Student: The target is a DUF2867 domain-containing protein from Sphingomonadales.

Target sequence: MAGIAACDVPEGSLLAGFGGPEDYRDCFCREVPGTVFLPEYIERFYCSIAFRPERLVLTLMGRGASSKDARALARGETDHIAVWKVIERRDTQILLESAGTGTASWLAVEPLGDGTRLFFGSWVGKPERPVMLALYRLHRLYSRILLGGC

Starting minibinder: DEEDELTEEDKEILKEIVDELIKEFKKAKNDKKKLKKFRKEAFKKYGPFSQALFALVYEKLKKEKQ

All structures and binding outcomes here are computed predictions, not laboratory measurements.

With the starting binder as the template, what does the loop replacement D4->Q do?

Tutor: It brings a large predicted loss. D4 forms salt bridges with the target's R140 and R144, whereas neutral glutamine only grazes R144. These arginines appear to need a negative partner.

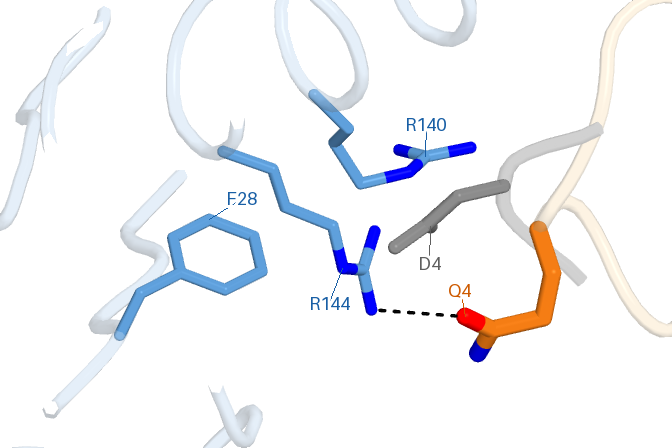
D4->Q near target F28, R140 and R144, with the old side chain gray, the new one orange and target residues blue. Here and below, any dashes link polar atoms that lie close in one sampled model; only those that persist from model to model count as bonds in the text.

Student: What about L6->F in that loop, with F49->W and Q51->I in helix 3?

Tutor: That is far inferior by the score. F6 adds target L138 to its contacts, and W49 hydrogen bonds to the target's L135 backbone, but I51 cannot keep glutamine's hydrogen bond to target Y142. This step doesn't separate their effects.

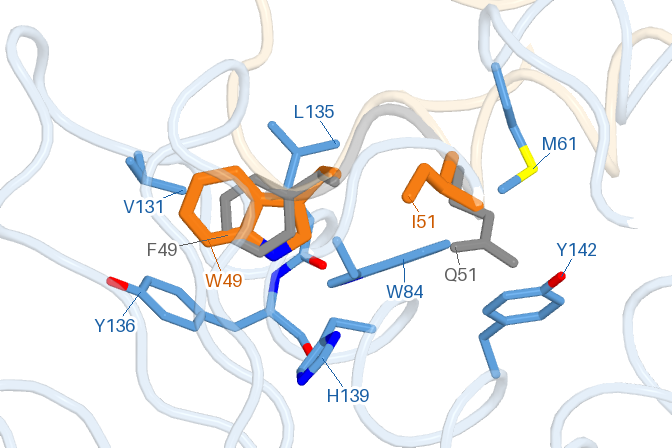
F49->W and Q51->I among target M61, W84, L135 and Y142.

Student: And F49->M alone?

Tutor: The predicted loss is large. F49 nestles among target V131, L135, Y136 and H139. Methionine loses V131, and its flexible chain probably fills this pocket less well than a flat ring.

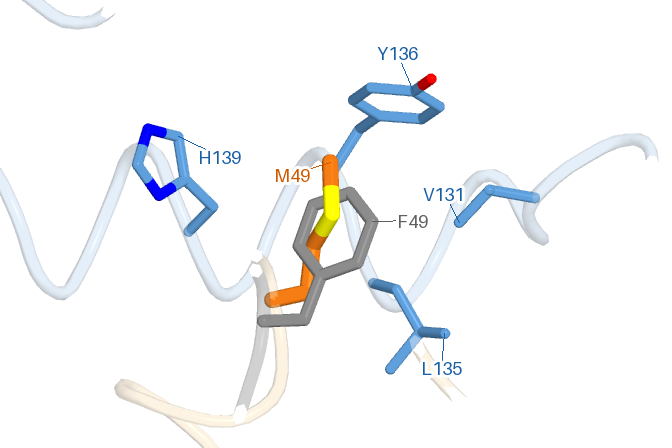
F49->M beside target V131, L135, Y136 and H139.

Student: How do D4->E, F43->Y and L53->V fare?

Tutor: They are far inferior by the score. E4 keeps the salt bridge to target R140 but loses R144. In helix 2, Y43 gives up firm contact with target M61 and T101, while in helix 3 the shorter V53 hardly reaches target L135 and L138. Any of these could contribute.

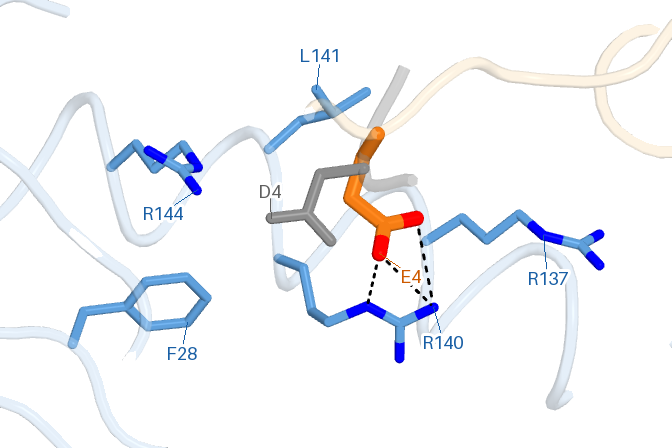
D4->E near target R140, L141 and R144.

Student: What follows from D1->N, F54->L and Y58->V?

Tutor: A predicted loss. The binder's first residue loses its salt bridge to target R144. In helix 3, L54 trades target L60 and M61 for V57, and V58 keeps target L56 and V57 but leaves E54.

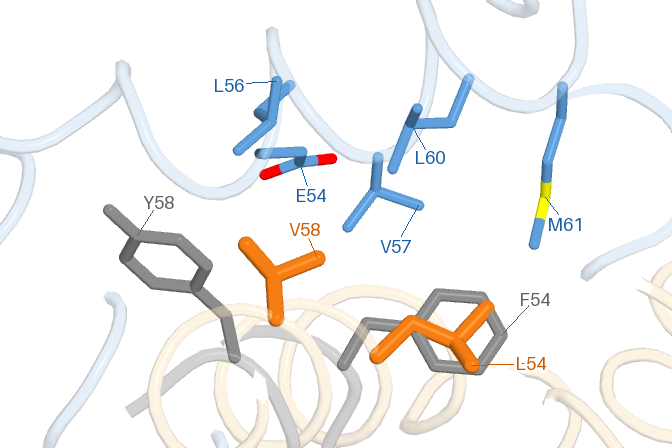
Y58->V and F54->L facing target E54, L56, V57, L60 and M61.

Student: Suppose the step is L6->S, R39->G and K44->N.

Tutor: It is far inferior by the score, and the binder cannot be placed reliably. In the template, L6 rests on target R137 and L141, R39 in helix 2 lies along target T59 to G62, and K44 has no lasting partner. Stripping back the first two side chains plausibly removes support.

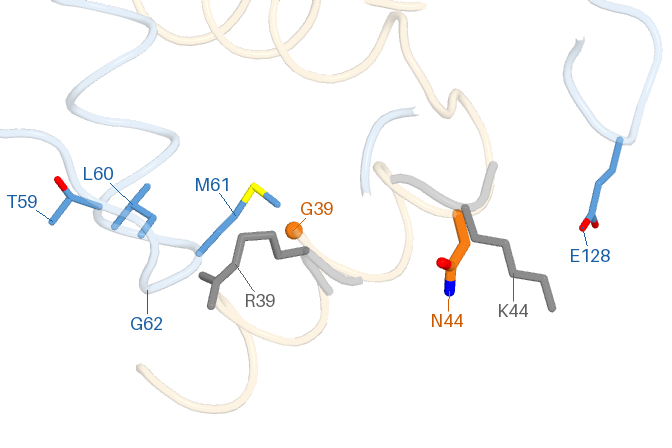
R39->G and K44->N with target T59 to G62 and E128.

Student: What about L14->V in helix 1?

Tutor: The score is essentially unchanged, so the template keeps leucine. Valine loses target A134 but still meets L138, suggesting that a smaller hydrophobic group suffices.

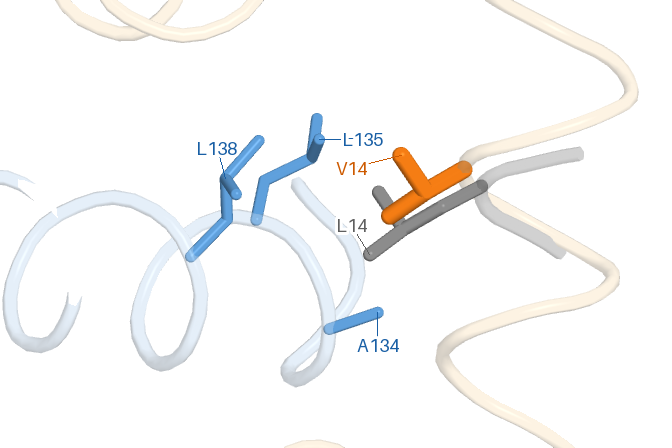
L14->V beside target A134, L135 and L138.

Student: And K44->H, Q51->V and A55->D?

Tutor: They give a large predicted loss, with no trustworthy placement. Valine cannot make Q51's hydrogen bond to target Y142, and aspartate puts a charge where A55 skims target V57 and Y142. Either might hurt, but the new contacts are unknown.

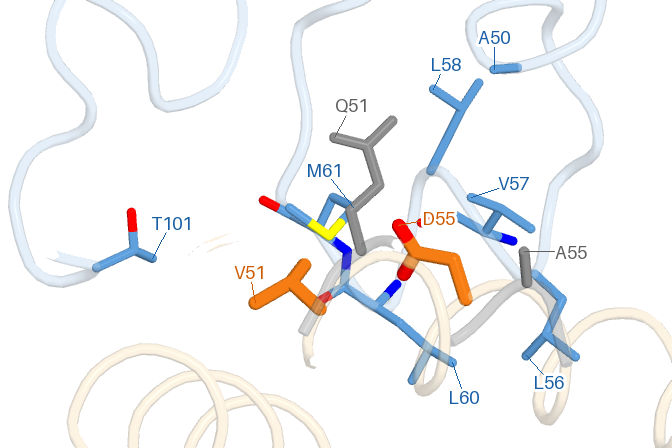
Q51->V and A55->D, laid onto the template's pose, near target V57, L58 and M61.

Student: How about E3->T, R39->K and F49->Y?

Tutor: By the score this is far inferior, and the binding geometry is uncertain. E3 has only marginal contacts to lose. Lysine may not reproduce R39's hydrogen bond to the target's T59 backbone, and tyrosine's hydroxyl may not suit the pocket around binder F49.

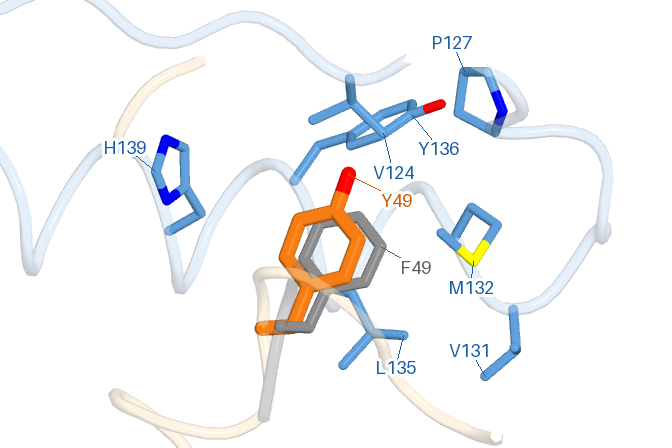
F49->Y with target V124, V131, L135, Y136 and H139.

Student: What does F49->W do by itself?

Tutor: It causes a large predicted loss. Tryptophan keeps phenylalanine's partners, adds target V124 and hydrogen bonds to the target's L135 backbone, so the contacts don't explain the result. Perhaps the larger ring fits awkwardly.

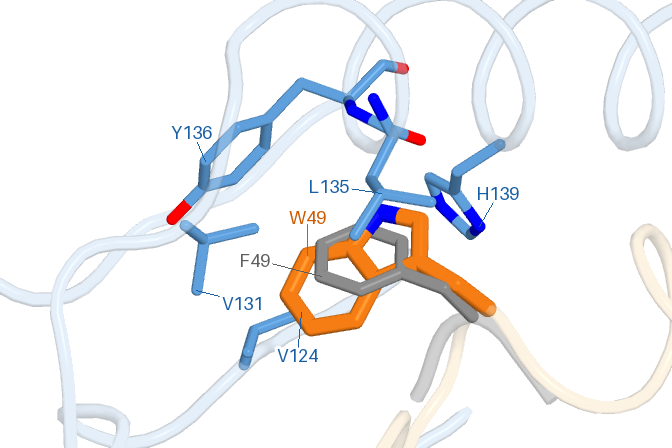
F49->W among target V124, V131, L135, Y136 and H139.

Student: And E3->L, F49->Y and V57->Y?

Tutor: These are far inferior by the score, leaving the binder's position unresolved. Binder V57 ordinarily touches target L60, where tyrosine might crowd. Both steps containing F49->Y lack a reliable placement, though neither isolates it.

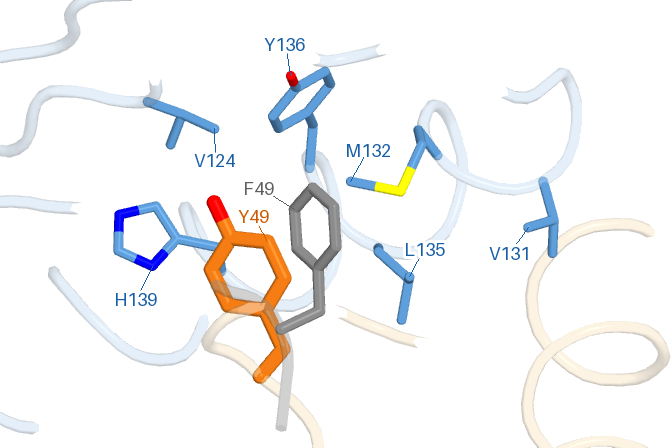
F49->Y near target V131, M132, L135, Y136 and H139.

Student: What comes of R39->F, A55->V and Y58->V?

Tutor: A predicted gain, and this becomes the template. F39 loses the hydrogen bond to target T59 but lies against L60 and M61, which suit a nonpolar ring. V55 packs against target P53, E54 and Y142, where alanine made only glancing contacts. V58 retains target L56 and V57. Better hydrophobic fit may explain it, but no single replacement earns the credit.

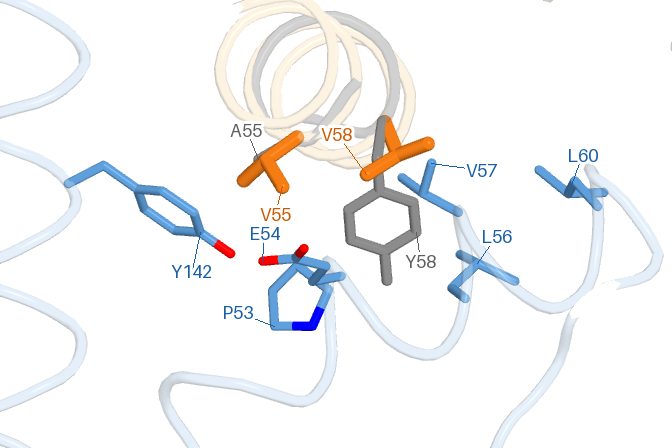
Y58->V and A55->V against target P53, E54, L56, V57 and Y142.

Student: On that template, what about D4->N, L14->R and F54->S?

Tutor: The result is far inferior by the score. N4 loses the salt bridges to target R140 and R144, echoing D4->Q. Charged R14 leaves target A134 and scarcely meets L138, while S54 still touches target V57.

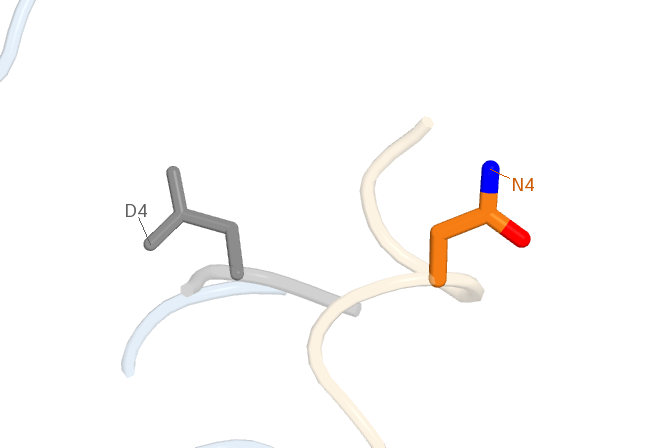
D4->N, with the old binder laid onto the new pose and no target residue close enough to draw.

Student: And F43->I?

Tutor: It is superior by the score and joins the template. Both side chains contact target T101. Elsewhere, binder I13 gains target A134, and binder Q51 hydrogen bonds to target E54, so the smaller, branched residue may let the binder settle better.

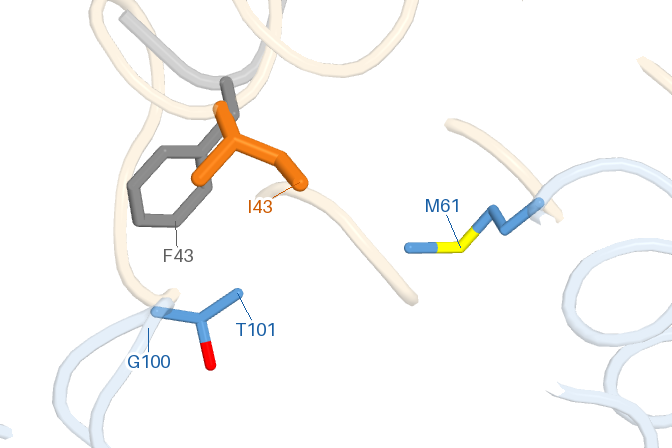
F43->I beside target M61, G100 and T101.

Student: What happens with E5->M, E41->D and L56->V?

Tutor: There is neither a clear predicted gain nor a loss, and the template stands. Position 5 still only brushes target R137, position 41 stays off the interface, and V56 preserves leucine's contact with target L138.

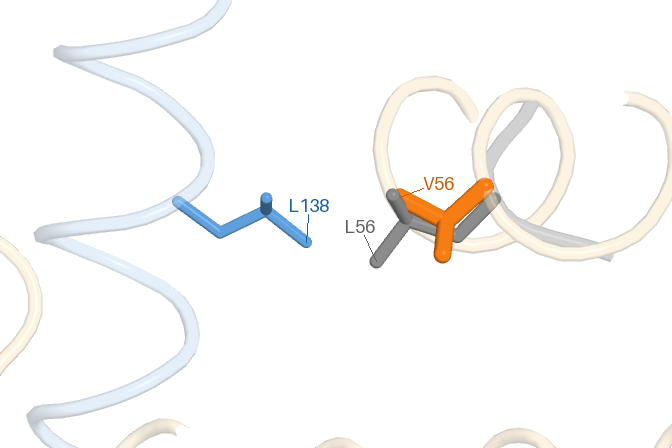
Binder L56->V beside target L138.

Student: How does K45->E in helix 2 fare?

Tutor: It comes out about level by the score and is not kept. Glutamate forms a salt bridge with target R129, which lysine only skirts. Competition from water may make that pairing worth little.

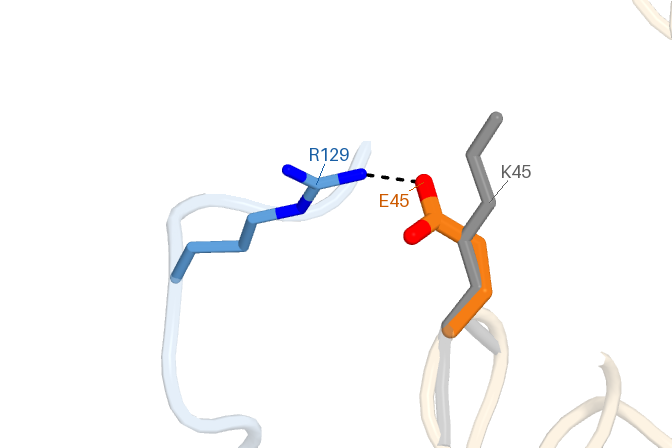
K45->E near target R129.

Student: What about G47->A, L53->F and K62->D?

Tutor: Together they produce a large predicted loss. A47 lightly touches target T101 and V131, F53 keeps target L135 and L138, and D62 loses a faint contact with target L56. Binder I43 also leaves target T101, so added bulk may disturb the fit.

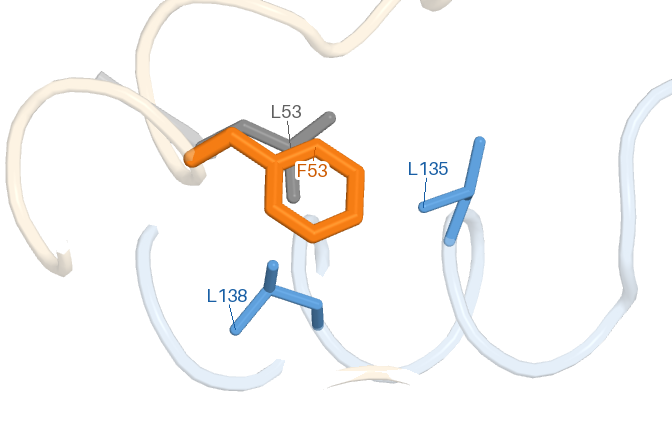
L53->F against target L135 and L138.

Student: And D4->E, Y46->F and P48->L?

Tutor: That step is inferior by the score. E4 retains the salt bridges, F46 engages target L135, and L48 adds target T103 and H139. However, binder F49 loses target V124, and Q51 loses its hydrogen bond to target E54, which may outweigh the additions.

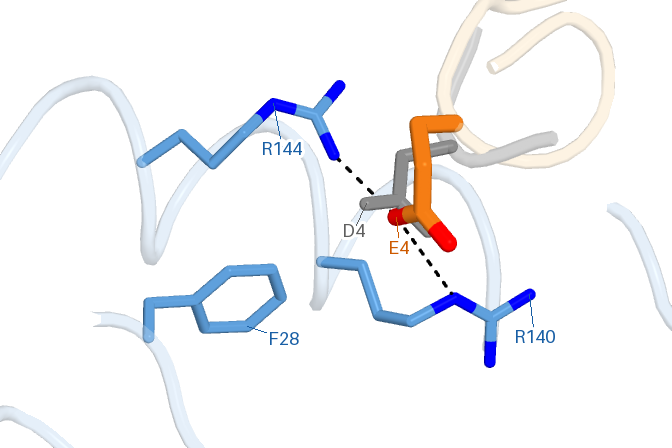
D4->E beside target F28, R140 and R144.

Student: What does Q51->N do?

Tutor: It leaves the score about the same, so glutamine stays. The shorter amide still hydrogen bonds to target E54 and apparently serves the same role.

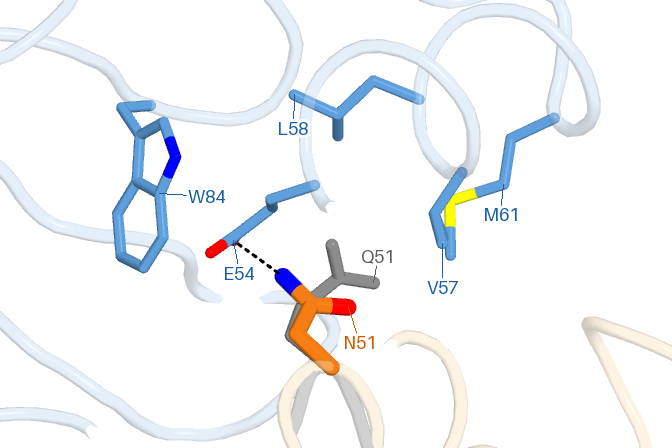
Q51->N near target E54, V57, M61 and W84.

Student: Which design is best overall?

Tutor: The template carrying R39->F, F43->I, A55->V and Y58->V. It is far superior to the start by the score, with a confidently predicted interface.

Final sequence: DEEDELTEEDKEILKEIVDELIKEFKKAKNDKKKLKKFFKEAIKKYGPFSQALFVLVVEKLKKEKQ

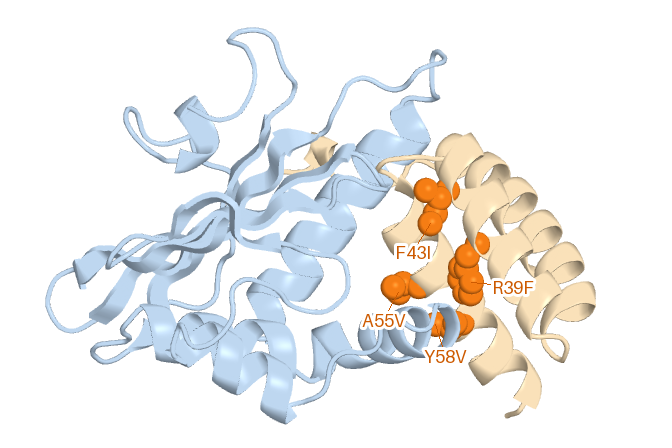
The final complex, with the target pale blue, the binder pale orange and side chains that differ from the start as orange spheres.

Student: So what does this target want from a binder?

Tutor: The predictions favor a broad hydrophobic face with an acidic anchor. Binder D4 pairs with target R140 and R144, and D10 with target R137. Phenylalanine at 49 suits the pocket around target L135, Y136 and H139, while binder L14, A52, L53 and L56 cover target L138.

Across the interface, they favor isoleucine at 43 against target T101 and, as a set, F39 on target L60 and M61 with compact valines at 55 and 58 along target P53 to V57. Either amide works at binder position 51, and valine seems tolerated at 14 or 56.

They argue against neutralizing D4 or replacing F49 with methionine or tryptophan. Tyrosine at 49, a charge at 55 and resizing L53 also look risky, though that evidence comes only from combined replacements.